# Side-chain edits to a minibinder against a Bacillota ATPase

The target is an ATPase from Bacillota, and the sequence used here may be just one domain of it. Its binding site is mostly helical, a stretch of aliphatic and aromatic side chains with charged residues scattered along it.

Target sequence: MQDLMKQIIEMDRKARQITESAQREKVDSEKEIQKRREEIRQKYLEEARRRIAANEPKERAAAETTWEEKRKQSEEVANHLDQLYLENGDRWVDQIVARVLGE

Starting minibinder, 84 residues: SEKRRRILREWRLEIKSIVKNYFNDLFGGMLAIMAQAVERGYSDEEAGRRIARKAAALFEELLRKLAAATIKNGRLLAEVDAES

Here is the predicted structure of the unmutated complex.
Amino acid sequence: MQDLMKQIIEMDRKARQITESAQREKVDSEKEIQKRREEIRQKYLEEARRRIAANEPKERAAAETTWEEKRKQSEEVANHLDQLYLENGDRWVDQIVARVLGE
Amino acid sequence: SEKRRRILREWRLEIKSIVKNYFNDLFGGMLAIMAQAVERGYSDEEAGRRIARKAAALFEELLRKLAAATIKNGRLLAEVDAES
Repeated sequence: MQDLMKQIIEMDRKARQITESAQREKVDSEKEIQKRREEIRQKYLEEARRRIAANEPKERAAAETTWEEKRKQSEEVANHLDQLYLENGDRWVDQIVARVLGE
Repeated sequence: SEKRRRILREWRLEIKSIVKNYFNDLFGGMLAIMAQAVERGYSDEEAGRRIARKAAALFEELLRKLAAATIKNGRLLAEVDAES
């Protein structure tokens, strides 16, 4: 367990460096930026799976389940945040504008 | 006066743009940090610290932009009022 977690943490450190380099590109289209972010995300997931496969099968299965549960939870929160902003964003902007102008 | 009304209208549009960009940057930044947390295995506590730091920086920038807009437009209004 601890050796597997240390391996996951080290892979995350390397992946952070790659992600930071990719984020400096500003010229890409919206579709190209989203495609690049998804490719980087899938690369990190594949590397994690490969490291898990090098360890005992029992720990491999548990680690994959934990990663998938965290991925689903993060996606649900992200969708909720998107919806909150779509439903409330214009109203929040107008309220702040009114307060700044003393209305 | 027509000059005064134009300045106030443009000031409102400027403030609206500043605040709208703040919310866009805030929500975009939160989503980006959450995606990095999954990809890099950050704990929920670490992701929260990064979101709080990002939110604080964006709020400081918002306040600076609002203050600058207020100073600029207050000077324009004072010039118009002095002409009358």

All structures and outcomes here are computed, and none comes from an experiment. Each trial edits the best design so far, called the reference, and is compared with it. At the start, the binder's first helix runs along the target from R71 to E103, with a little support from its second helix.

## Trial 1: R12Y+E39V

What happens when R12Y+E39V removes two charges from the binder's first helix?

Result: Predicted affinity decreases. In the reference, binder R12 rests against target L101 and forms a salt bridge with target E103, while binder E39 has no stable partner on the target. Tyrosine cannot supply that bridge, a plausible cost, but the variant has no reliable pose and the edits are not separated.

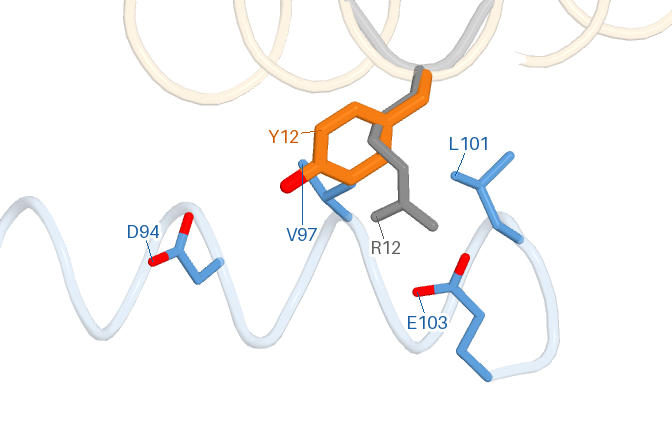
R12Y is overlaid on the reference pose near target L101 and E103, with the old side chain gray, the new one orange and target residues blue. Only one of the repeated predictions is pictured each time, with dashes for its possible hydrogen bonds; some don't hold up in repeat predictions, and the text doesn't count them.

## Trial 2: N24D

How does N24D, an amide turned into an acid midway along the first helix, compare?

Result: Predicted affinity is about the same, and the reference stays. Like asparagine, aspartate hydrogen-bonds with target Y85, including through the backbone, although it loses the packing against that residue and the binder adopts a different pose. Both side chains can accept hydrogen bonds, which may explain the tolerance.

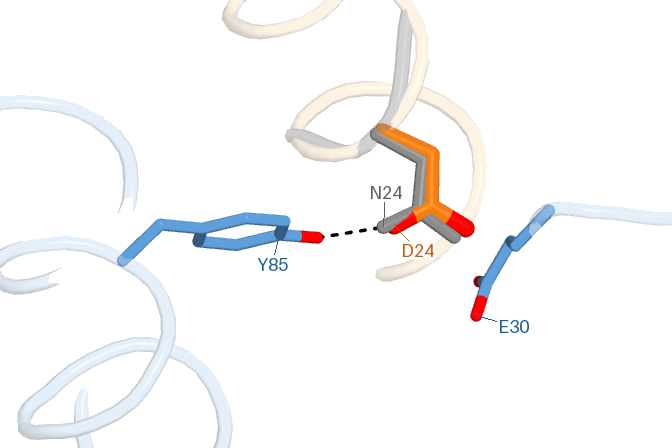
N24D is shown with target E30 and Y85, the old binder overlaid on the new pose.

## Trial 3: E39V+G41I

What does E39V+G41I do at the end of the first helix and in the following loop?

Result: The pair decreases predicted affinity. Neither original residue touches the target consistently, and the variant cannot be placed with confidence, so contacts do not explain the loss. One possibility is that the loop needs a backbone shape that glycine adopts more easily than isoleucine.

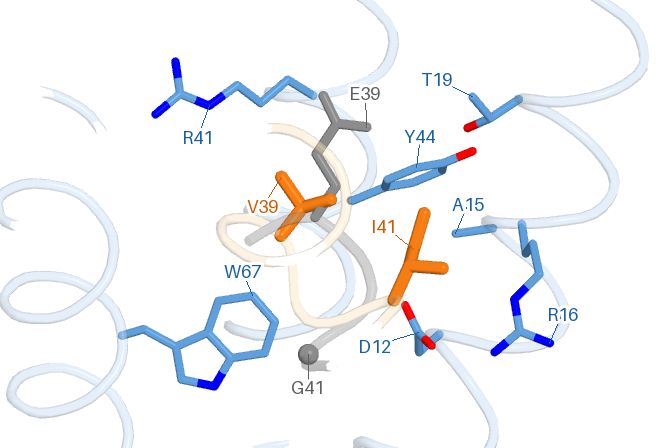
E39V+G41I is overlaid on the reference pose, with target residues including A15, T19 and W67.

## Trial 4: L31K

What follows when L31K puts a positive charge in the first helix?

Result: Predicted affinity increases greatly, and this variant becomes the reference. Leucine lies against target A78 and L81. Lysine keeps the A78 contact and adds a salt bridge to target D82, probably because it combines a hydrocarbon stem with a charged tip. As the pose shifts, binder M30 meets target L81, and binder N24 loses its backbone hydrogen bond to target Y85.

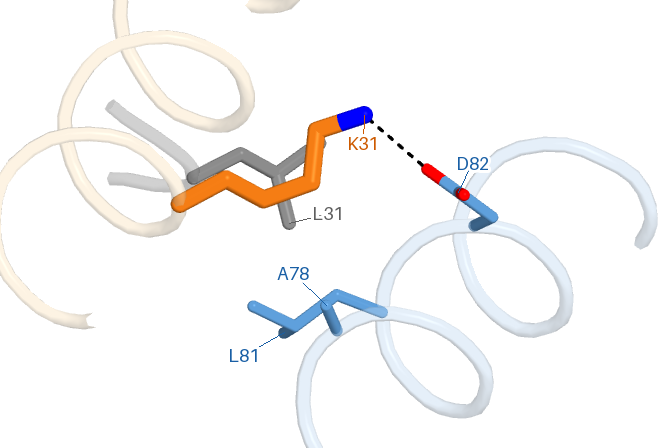
L31K is shown beside target A78, L81 and D82.

## Trial 5: M30Y+M34V

How does the design respond to M30Y+M34V, which replaces two first-helix methionines?

Result: There is a decrease in predicted affinity. Binder Y30 still touches target L81, but V34 reaches only target S74, whereas M34 covers target V77, A78 and L81. Binder V38 gains contact with target K70. Valine may be too short for the hydrophobic patch, though either edit could contribute.

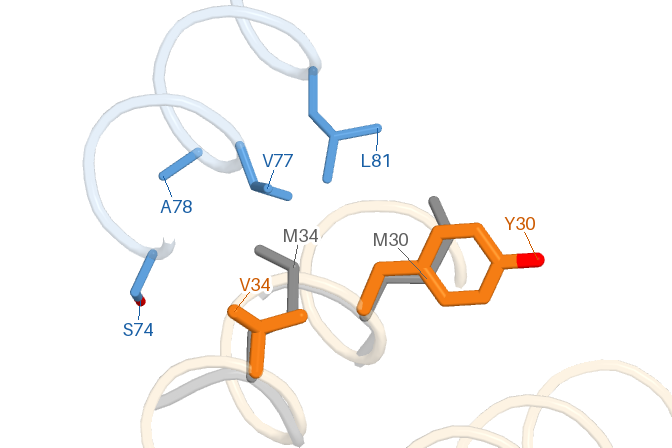
M30Y+M34V is shown with target S74, V77, A78 and L81.

## Trial 6: K20R

Does K20R, one basic residue for another in the first helix, make a difference?

Result: Predicted affinity holds roughly steady, so the edit is not kept. Lysine leans on target V93, while arginine only grazes target Y85, D90 and V93 in a shifted pose. This suggests that the lysine's packing contributes little here.

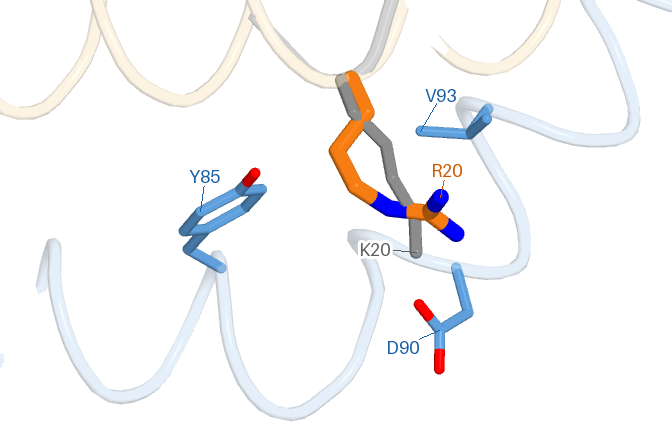
K20R is shown near target Y85, D90 and V93.

## Trial 7: I15F

What comes of I15F, which places an aromatic ring early in the first helix?

Result: Predicted affinity decreases. Both side chains contact target V97, V100 and L101, and binder K31 even gains packing against target D82, so the contacts alone offer no explanation. The pose moves, perhaps because the ring is too bulky to sit comfortably on this aliphatic patch.

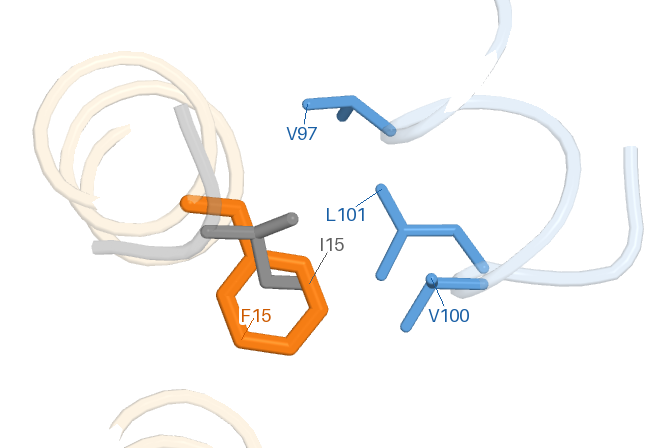
I15F is shown against target V97, V100 and L101.

## Trial 8: K31R

How does K31R, which changes the charged group facing target D82, fare?

Result: Arginine decreases predicted affinity. The salt bridge survives, but the packing against target A78 disappears, and binder K20 parts from target V93 as the pose shifts. Charge alone appears insufficient: lysine may be better shaped to pair with the acid while lying against the neighbouring surface.

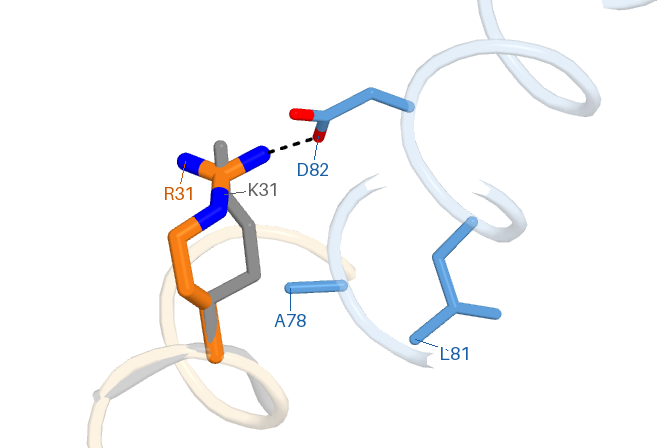
K31R is shown with target A78, L81 and D82.

## Trial 9: K20R+F23W

What is the effect of K20R+F23W, which enlarges two side chains a helical turn apart?

Result: Predicted affinity decreases sharply. In the reference, binder K20 touches target V93, and binder F23 nestles among target Y85, W92, V93 and I96. No dependable pose emerges for the variant. Since K20R alone changes little, suspicion falls on the tryptophan.

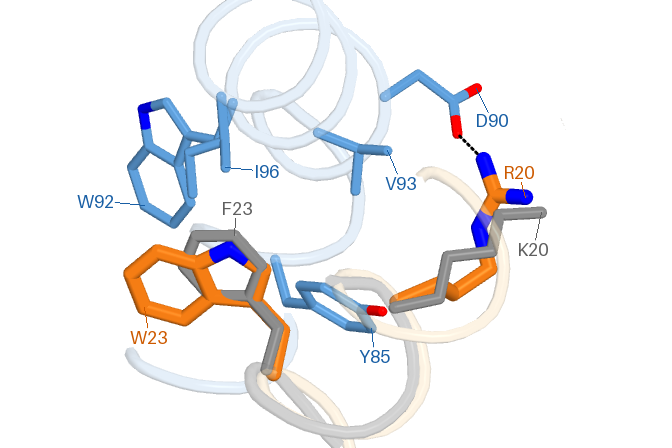
K20R+F23W is shown with target Y85, D90, W92, V93 and I96.

## Trial 10: F27H+M34Y

What happens when F27H+M34Y brings more polar rings into the first helix?

Result: A large decrease in predicted affinity follows. Binder F27 normally meets target L81, Y85 and W92, and binder M34 meets target V77, A78 and L81. The variant's placement is uncertain. Burying polar groups on these largely nonpolar patches could be costly, but each edit's share is unknown.

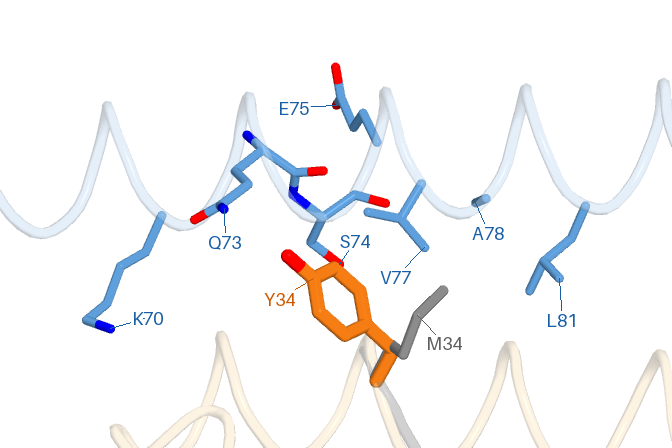
M34Y is overlaid on the reference pose near target S74, V77, A78 and L81.

## Trial 11: F23W

What does F23W do on its own?

Result: It greatly decreases predicted affinity, enough to account for the outcome of trial 9. Again the binder has no trustworthy pose. The space among target Y85, W92, V93 and I96 seems to fit phenylalanine closely, leaving too little room for tryptophan's fused rings.

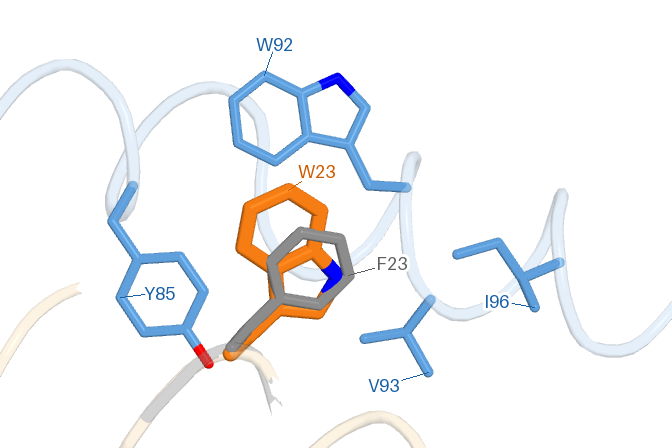
F23W is overlaid on the reference pose among target Y85, W92, V93 and I96.

## Trial 12: V19Y

How does V19Y, a turn earlier on the same helix, compare with the reference?

Result: Predicted affinity decreases steeply. Valine sits against target V93 and I96, whereas the tyrosine variant yields no reliable arrangement. The helices probably approach closely here, so a large ring would wedge them apart.

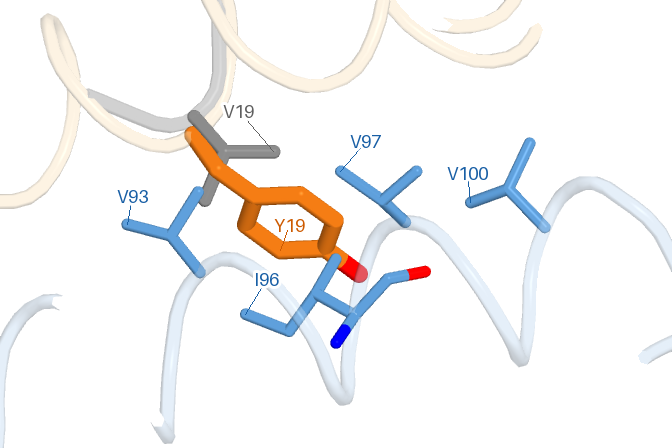
V19Y is overlaid on the reference pose beside target V93, I96, V97 and V100.

## Trial 13: I15K+V19L

What follows from I15K+V19L, a new charge and a longer aliphatic side chain on adjacent turns?

Result: Together they cause a large decrease in predicted affinity. Binder K15 keeps target L101 and forms a salt bridge to target E103, but gives up target V97 and V100. Binder L19 retains valine's partners.

In the shifted pose, binder W11 and R12 leave target L101, and binder N24 loses its hydrogen bond to target Y85. New contacts, including a bridge from binder K20 to target D90, apparently do not compensate. Lost packing at position 15 and extra bulk at 19 are both possible causes.

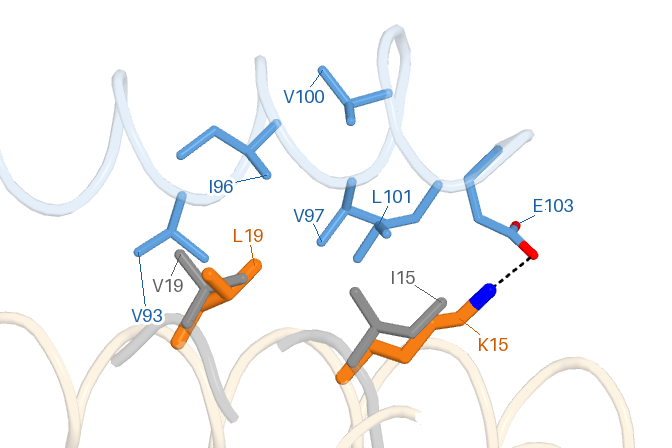
I15K+V19L is shown with target V93, I96, V97, V100, L101 and E103.

## Trial 14: K16H+F27H

How does the first helix take two histidines, K16H+F27H?

Result: Predicted affinity decreases by a wide margin. In the reference, binder K16 touches target V97, and binder F27 lies against target L81, Y85 and W92. The new contacts cannot be assigned confidently. F27H is shared with trial 10, hinting that this patch prefers a nonpolar ring, but neither trial isolates it.

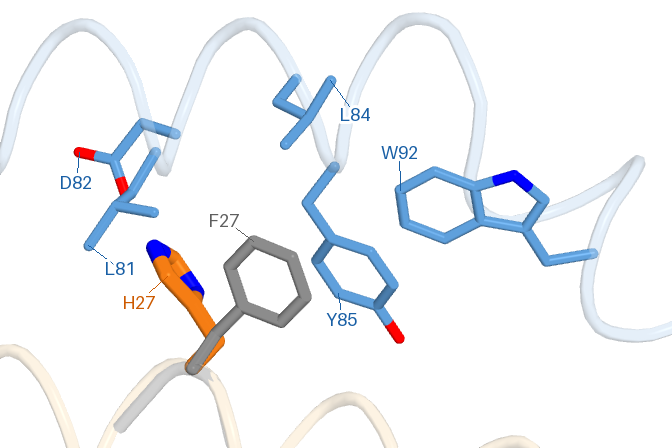
F27H is overlaid on the reference pose near target L81, Y85 and W92.

## Trial 15: L66F

What does L66F change on the binder's second helix?

Result: Predicted affinity is essentially unchanged, and leucine stays. Either residue touches target V100. The pose adjusts, adding packing of binder R12 on target V97 and binder K31 on target D82. Position 66 seems to have room for a ring without benefiting from it.

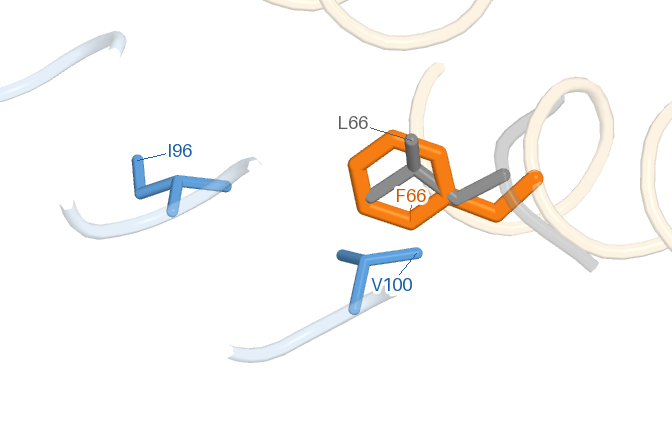
L66F is shown beside target I96 and V100.

## Trial 16: N24D+F27V

What happens when N24D+F27V alters two binder residues facing target Y85?

Result: The combination strongly decreases predicted affinity. Binder D24 keeps the hydrogen bond to target Y85 and adds packing and a backbone hydrogen bond. Binder V27 retains target L81 and Y85 but falls short of target W92. Because N24D is neutral in the starting design, losing the phenyl ring is the likelier cause.

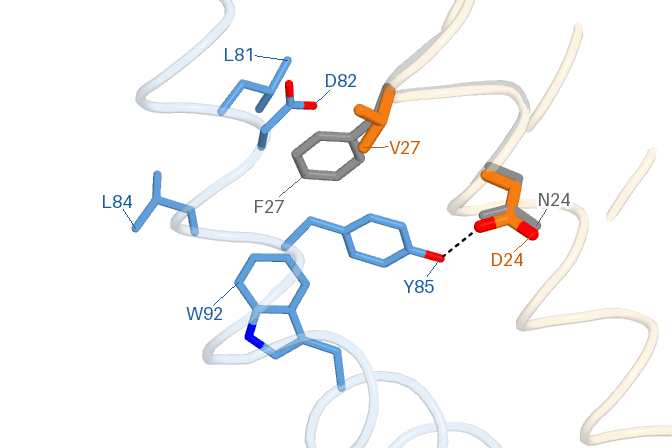
N24D+F27V is shown with target L81, Y85 and W92.

## Trial 17: I15V

How does I15V, which shortens a first-helix side chain by one carbon, fare?

Result: Predicted affinity increases, and I15V joins L31K in the reference. Valine touches the same target residues as isoleucine, V97, V100 and L101, in a shifted pose, so no new contact explains the gain. Taken with I15F, it suggests that a compact hydrophobic residue lets the helix settle better.

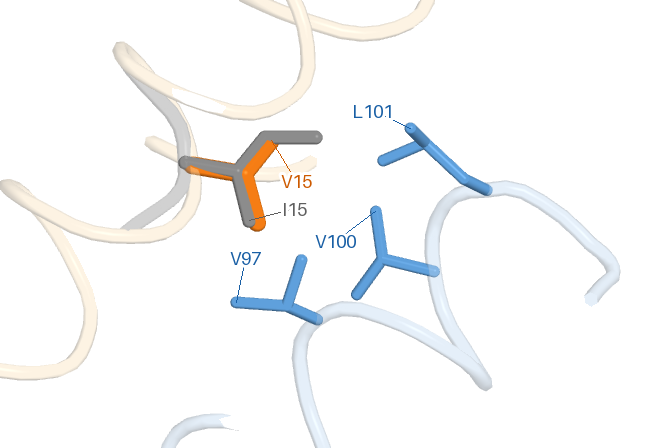
I15V is shown against target V97, V100 and L101.

## Trial 18: V19A+N24D

What comes of V19A+N24D, pairing a smaller side chain with an acid in the first helix?

Result: The pair increases predicted affinity, and both edits are carried forward. Alanine still contacts target V93 and I96, while aspartate adds a backbone hydrogen bond to the existing contacts with target Y85. The pose shifts: binder K20 also hydrogen-bonds to that tyrosine, and binder K16 loses its salt bridge to target D94. A closer fit and added hydrogen bonding may both help, as neither edit is tested alone in this reference.

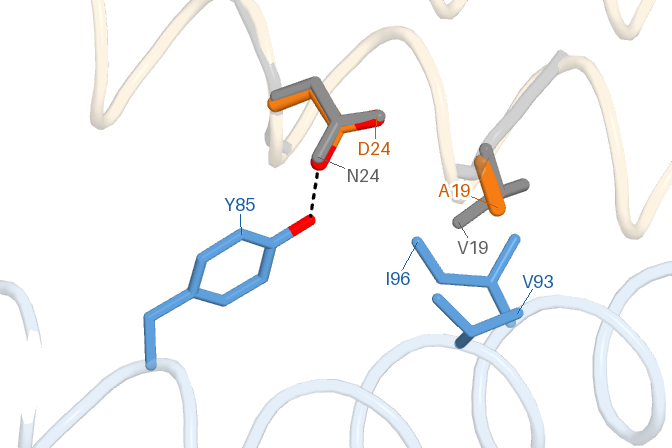
V19A+N24D is shown with target Y85, V93 and I96, the old binder overlaid on the new pose.

## Trial 19: D24R+F27M

What is the effect of D24R+F27M, which reverses a charge and exchanges a ring for a flexible chain?

Result: Predicted affinity decreases, so the reference stands. Binder R24 only brushes target Y85, without aspartate's hydrogen bonds, and binder K20 loses its bond there too. Binder M27 keeps target L81 and Y85 but misses L84 and W92, and binder M34 slips off target L81. Either the polar or the hydrophobic losses could be responsible.

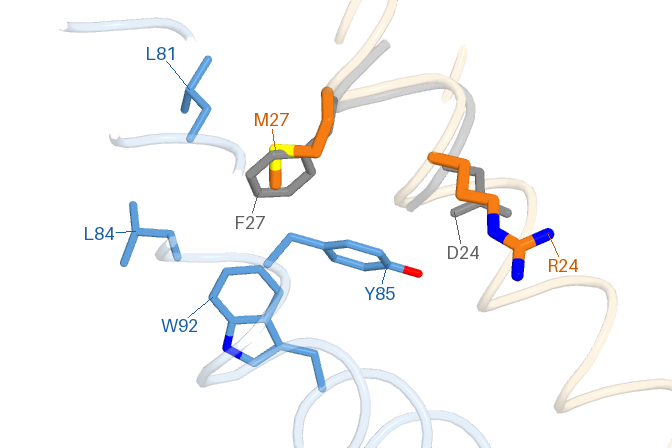
D24R+F27M is shown with target L81, L84, Y85 and W92.

## Which design ranks highest?

The design from trial 18 is the best overall. It carries I15V+V19A+N24D+L31K, its modelled interface is confident, and its predicted affinity is far above that of the start.

Final sequence: SEKRRRILREWRLEVKSIAKNYFDDLFGGMKAIMAQAVERGYSDEEAGRRIARKAAALFEELLRKLAAATIKNGRLLAEVDAES

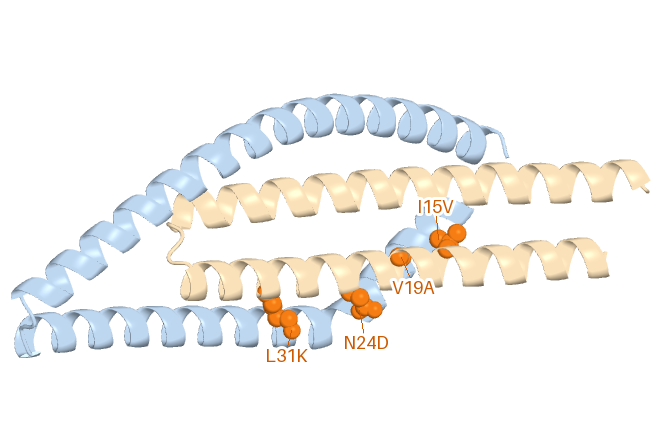
The whole final complex shows the target in pale blue and the binder in pale orange, with side chains that differ from the start as orange spheres.

## What does this target want from a binder?

The predictions favor a helix whose hydrophobic face is carefully sized. At its centre, binder F23 and F27 meet the patch around target Y85 and W92. Beside them, small nonpolar residues are favored: valine at 15 against target V97, V100 and L101, and alanine at 19, in combination with D24, against target V93 and I96. Binder M30 and M34 extend the packing toward target L81 and V77, while binder W11 and L66 cover target V100.

Around that face, the favored design has lysine at 31 for target D82, the clearest single gain, a short hydrogen-bonding residue at 24 for target Y85, and arginine at 12 for target E103.

The predictions argue against aromatic bulk at binder positions 15 and 19, tryptophan at 23 and arginine at 31. Every replacement of binder F27 or M34 also ranks lower, though always alongside another edit. Added charge is favored where it keeps nonpolar packing as well, since a salt bridge alone does not ensure higher predicted affinity.